# Substitutions in a minibinder against a YCII-related protein

The target is a YCII-related domain-containing protein from Actinomycetota. Its binding site is a partly hydrophobic helical face and a neighboring strand, bordered by acidic residues.

Target sequence: MNGALIVTWGSNVPGREAKGLEVFGKALAHFDELAKKGRIHGHKEYLTLTGNADQLAGVMVIEGPVEELVKIQTEEATRTLLIEGASIAKNFTATIASGGDEQTLTQEIGLFTKTQQNLGYM

Starting 69-residue binder: DEELFKALTFVAEVLAKRYGLDLEDVTMEDGKLRFTVNGETYTVDADGADAALAQLMMIFSKAAEKAKQ

Binder helix 1 lies along the target from A18 to D32, while helix 2 covers target L21, F24 and L47. All structures and binding outcomes here are computational estimates, not measurements. Each round modifies the reference, the best design so far, and substituted positions always belong to the binder.

## Round 1: L4→M + L8→M + F10→T + L15→F

In helix 1, L4 grazes target A18 and L21, L8 meets L21, F10 covers G25 and K26, and L15 brushes L28. Predicted binding is essentially unchanged, and the reference stays. M4, T10 and F15 contact target A18, E22 and L28, respectively, and binder K6 gains a salt bridge to E22. Looser packing on target L21, F24 and D32 may offset these additions.

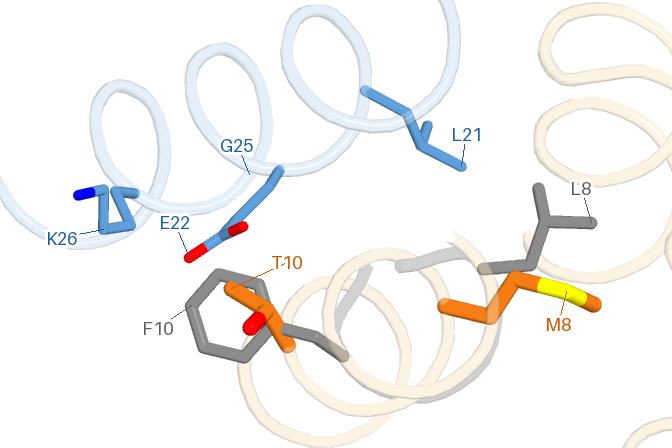
F10→T and L8→M (old side chains gray, new orange) are shown with target L21, E22, G25 and K26 (blue). Only one of the repeated predictions is pictured each time, with dashes for its possible hydrogen bonds; a bond that most other predictions lack is treated as absent in the text.

## Round 2: A7→I + V11→L + V14→W + L53→I

A7 rests on target A18 and L21, V11 skims L21 and G25, V14 meets L28 and A29, and L53 covers L21, F24 and L47. The predicted loss is large, leaving no reliable binding pose. Three enlarged side chains on helix 1 may prevent close approach, although no substitution is tested alone.

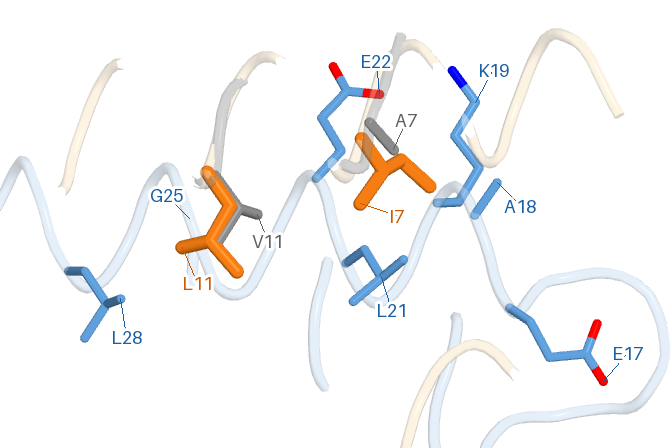
A7→I and V11→L are overlaid on the earlier pose near target A18, L21 and G25.

## Round 3: L4→F + F10→A

L4 lightly touches target A18 and L21, and F10 lies over G25 and K26. The modelled interface deteriorates sharply, and the binder cannot be placed with confidence. Crowding at position 4 or lost coverage at position 10 could be responsible.

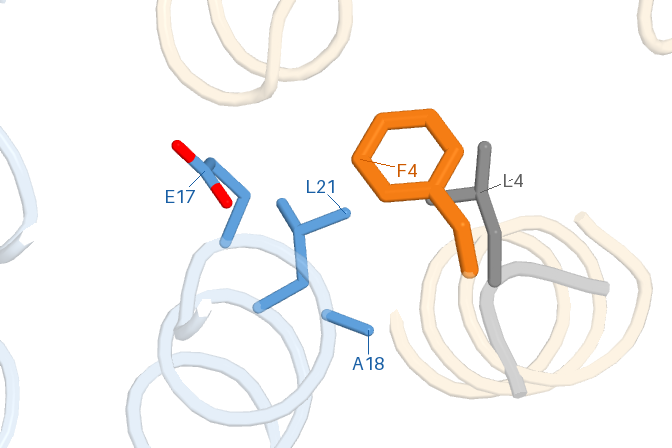
L4→F appears beside target E17, A18 and L21.

## Round 4: L4→I + A54→I

L4 has marginal contact with target A18 and L21, while A54, in helix 2, has no stable partner. The result is a predicted gain, and this variant becomes the reference. I4 sits against target E17 and A18, and I54 reaches L47 and L49. Branched hydrophobic side chains probably fill space at both sites, but their contributions cannot be separated.

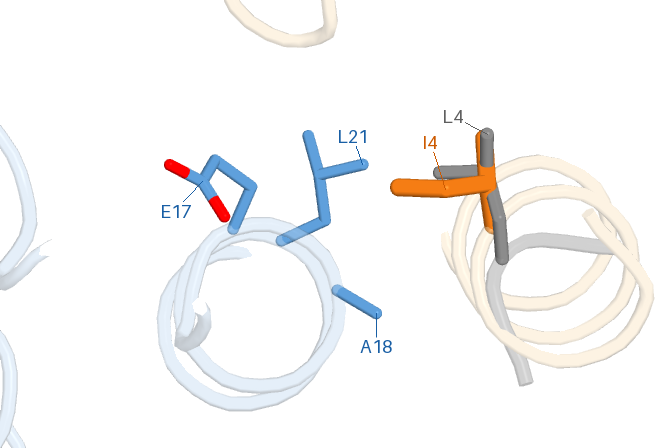
L4→I is shown with target E17, A18 and L21.

## Round 5: D50→H + M58→A

In helix 2, D50 grazes target N12 and M58 makes no lasting contact. The modelled interface improves, and both substitutions are kept. H50 lies against target L47 and A57 and hydrogen-bonds to the T48 backbone. A ring offering both packing and polar contact is the likelier cause, though A58, still unengaged, may contribute indirectly.

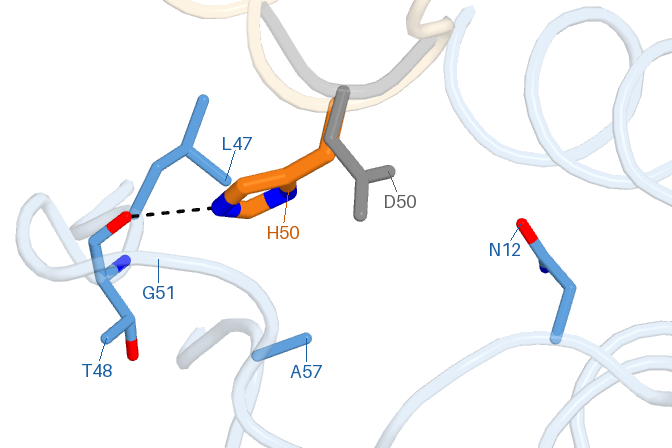
D50→H is shown among target N12, L47, T48 and A57.

## Round 6: M28→R + T36→K + S61→E + K62→R

M28 and T36 lie in the binder's strands and S61 and K62 in helix 2, all without steady target contact. The set is predicted to stabilize the complex and joins the reference. The new residues also stay off the target, so contacts do not explain the gain.

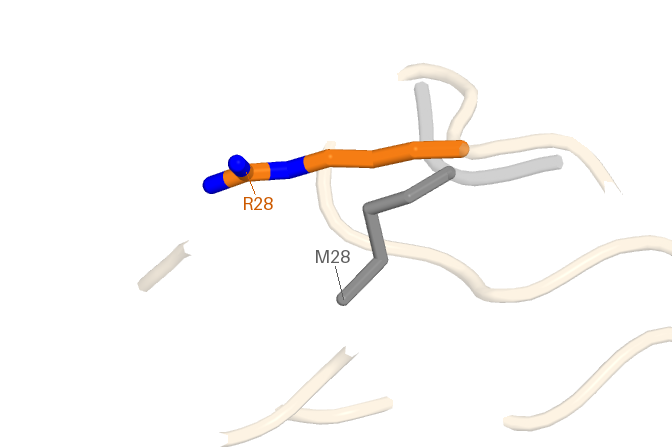
M28→R is shown with no target residue nearby.

## Round 7: T27→S + A63→V

Neither T27 in strand 1 nor A63 in helix 2 engages the target. The prediction hardly moves, and the reference is retained. Both replacements likewise remain outside the interface.

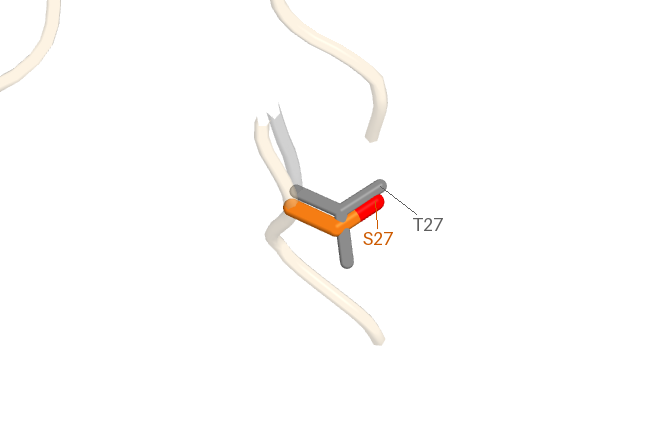
T27→S lies too far away for target residues to be drawn.

## Round 8: E2→R + R34→H

E2 in helix 1 and R34 in strand 2 lack target partners. With no appreciable predicted change, the pair is set aside. Neither new residue makes contact, which may explain why the altered charges matter little.

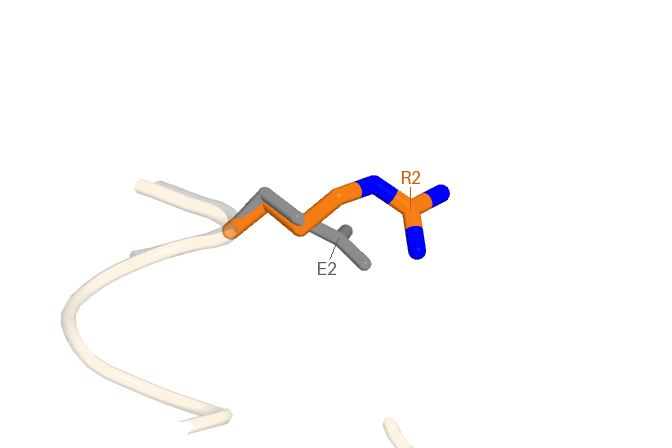
E2→R appears without neighboring target residues.

## Round 9: R34→H + G48→D

R34 and the loop residue G48 have no persistent contact with the target. The modelled interface holds level, so the reference stands. H34 and D48 add no interactions with it.

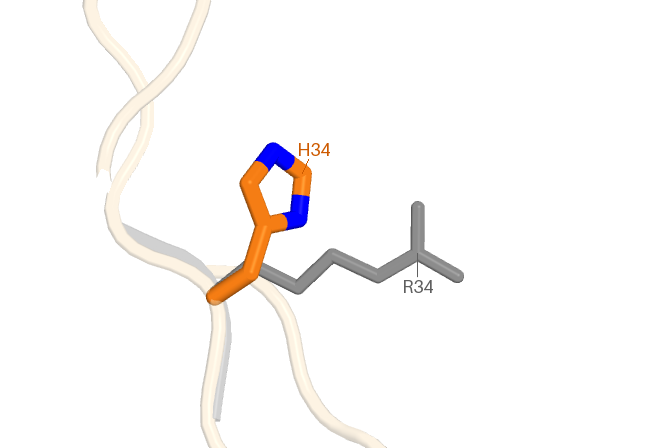
R34→H is shown with no target residue in range.

## Round 10: R18→K + G20→D + T27→S + A63→V

Of these residues only R18, in helix 1, engages the target, forming salt bridges with D32 and E45. The predicted effect is neutral, and nothing is carried forward. K18 keeps the E45 bridge and touches target D32 and H43, suggesting that one salt bridge can suffice here.

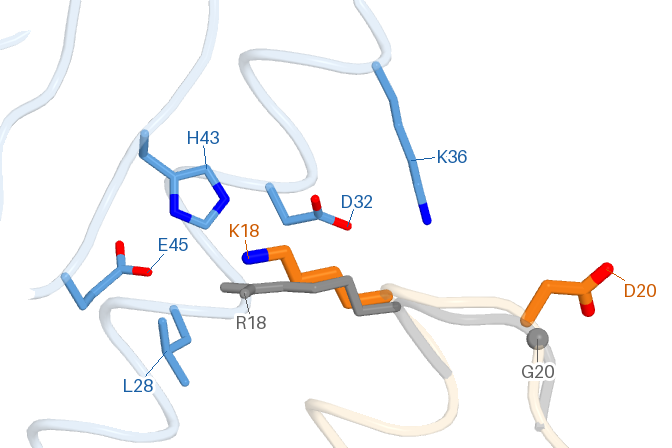
R18→K and G20→D are shown with target D32, H43 and E45.

## Round 11: A7→L + I54→M

A7 sits against target A18 and L21, and I54 against L47 and L49. The pair is predicted to destabilize the complex severely, and no dependable pose emerges. As in round 2, position 7 may lack room for a larger side chain, although flexible methionine could also fit less well at 54.

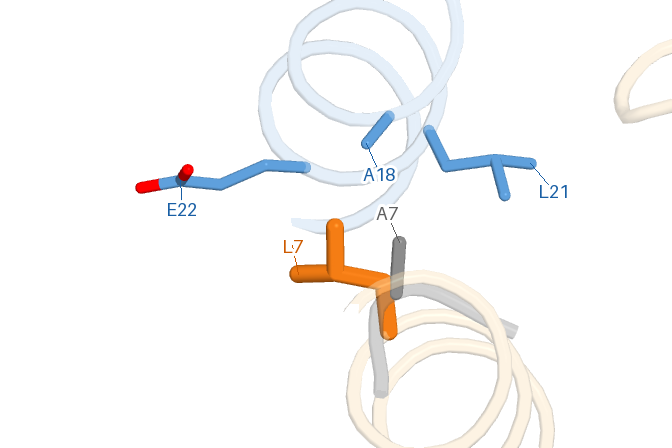
A7→L appears beside target A18, L21 and E22.

## Round 12: L53→A + I54→S

L53 covers target L21, F24 and L47, while I54 contacts L47 and L49. A predicted loss follows. A53 only skims target L21 and L47, and S54 scarcely reaches L47. The shorter side chains probably leave this hydrophobic patch underfilled, despite new packing between binder H50 and target T48.

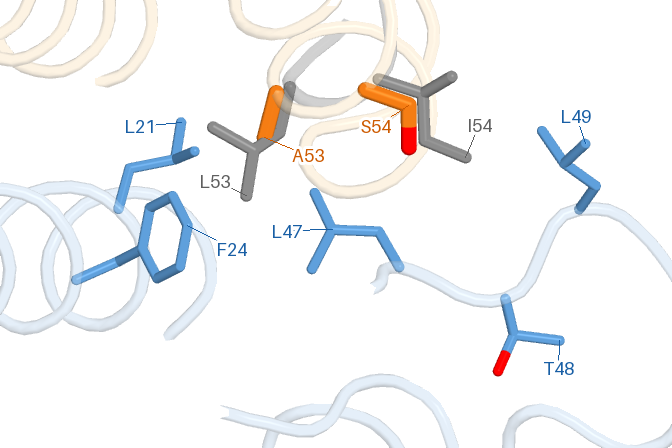
L53→A and I54→S are shown with target L21, F24, L47 and L49.

## Round 13: V11→L + H50→S + L53→A + M57→E

V11 brushes target L21 and G25; H50 engages L47, T48 and A57; L53 covers L21, F24 and L47; and M57 meets F24. The modelled interface deteriorates greatly, with no credible placement of the binder. Plausible causes include reduced helix 2 packing and a charge introduced beside target F24.

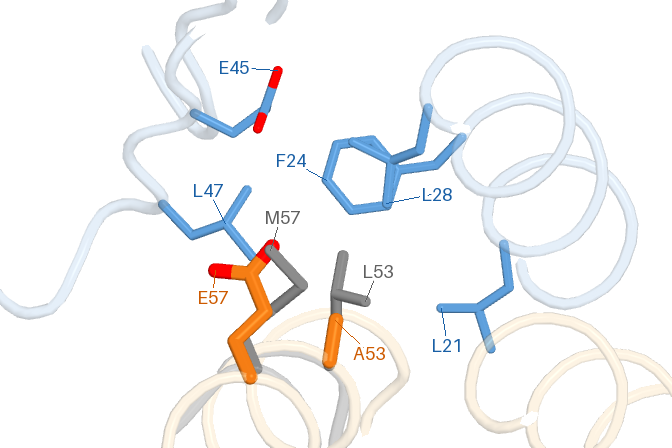
M57→E and L53→A appear near target L21, F24, E45 and L47.

## Round 14: A7→V + V11→L + L15→I + A49→Y

A7 contacts target A18 and L21, V11 grazes L21 and G25, L15 rests on L28, and A49 meets E17 and L21. This combination brings a large predicted loss and an uncertain pose. Added bulk around target L21 may force the proteins apart, but no single substitution can be blamed.

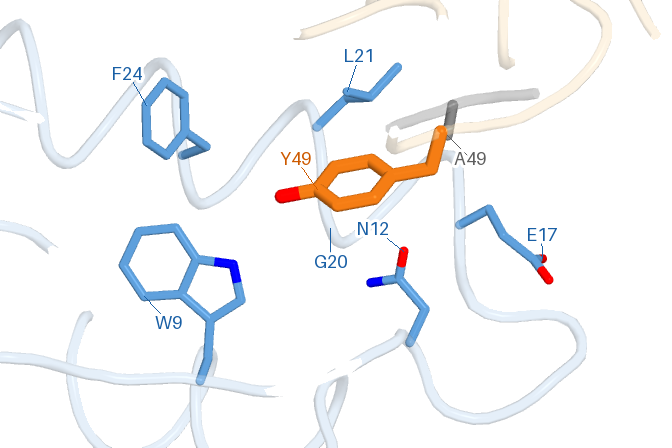
A49→Y is shown among target W9, E17, L21 and F24.

## Round 15: A49→P + I54→G

In helix 2, A49 touches target E17 and L21, and I54 touches L47 and L49. The substitutions are predicted to destabilize the complex. P49 preserves its contacts, whereas G54 loses target L49 and only brushes L47. Lost hydrophobic packing is a likely cause, and glycine may also weaken the helix.

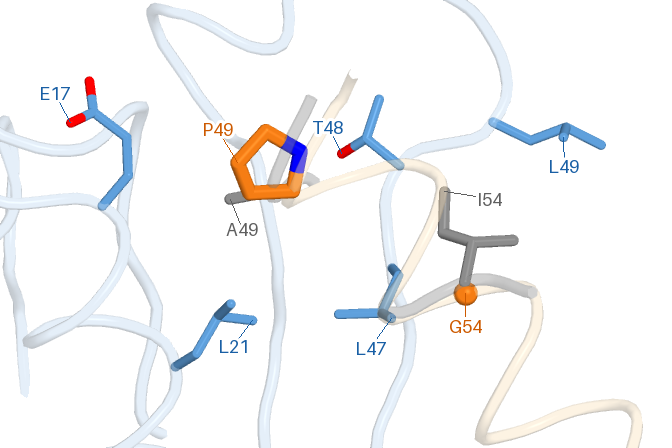
A49→P and I54→G appear with target E17, L21, L47 and L49.

## Round 16: R18→K + L53→Y

R18 pairs with target D32 and E45, and L53 nestles among L21, F24 and L47. The predicted loss is substantial. Y53 hydrogen-bonds to the backbone of target G20 and L21 but leaves L47, while K18 touches D32 and H43 without any salt bridge. Since K18 is tolerated in round 10, the larger, more polar tyrosine is the likelier cause.

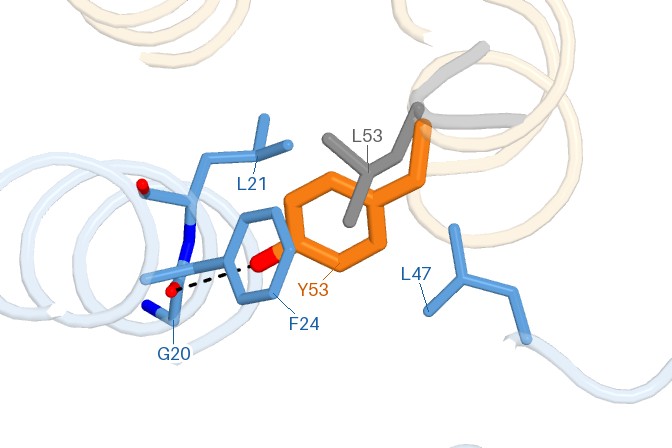
L53→Y is shown with target G20, L21, F24 and L47.

## Round 17: E3→P + F10→W + V14→I + L53→M

E3 grazes target A18; F10 covers E22, G25 and K26; V14 meets L28 and A29; and L53 contacts L21, F24 and L47. The modelled interface deteriorates markedly. P3 and M53 keep the same partners, but W10 retains only target G25, I14 trades L28 for G25, and binder I4 loses A18. Larger side chains may therefore unseat helix 1.

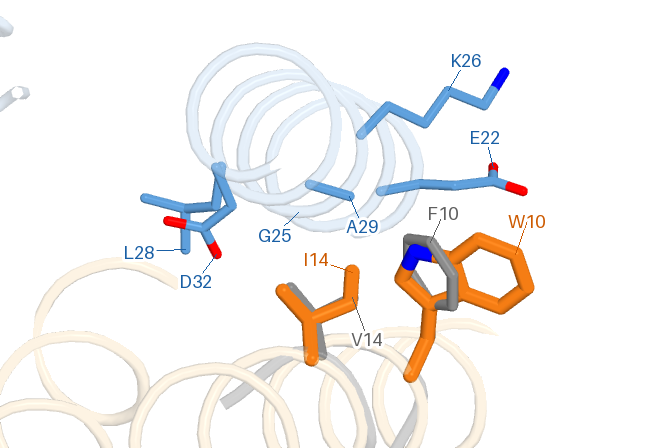
V14→I and F10→W appear with target E22, G25, K26, L28 and A29.

## The resulting design and the target's preferences

The best design is the round 6 reference, carrying L4→I + M28→R + T36→K + D50→H + A54→I + M58→A + S61→E + K62→R. It shows a large predicted gain over the start, with a confidently modelled interface.

Final sequence: DEEIFKALTFVAEVLAKRYGLDLEDVTREDGKLRFKVNGETYTVDADGAHAALIQLMAIFERAAEKAKQ

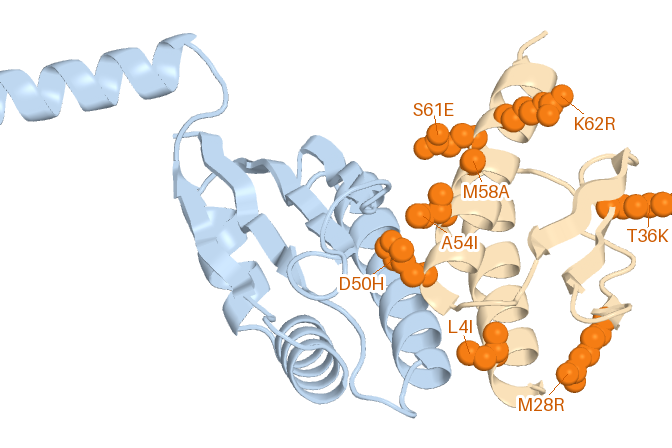
The final complex shows the target in pale blue, the binder in pale orange and substituted side chains as orange spheres.

The predictions favor two helices fitted closely around target L21. On helix 1, binder I4, a small A7 and L8 meet that leucine, F10 lies over target G25, and V14 and L15 cover L28. A positive side chain at binder position 18 complements target D32 and E45.

On helix 2, the favored arrangement is a small A49, a histidine at 50 that hydrogen-bonds to the target T48 backbone, and hydrophobic L53, I54 and M57 across target L21, F24, L47 and L49.

The predictions argue against enlarging binder positions 7, 11, 14 and 49, replacing L53, or shortening I54, although all this evidence comes from combined substitutions. Changes confined to positions outside the interface are tolerated or, in one case, favorable.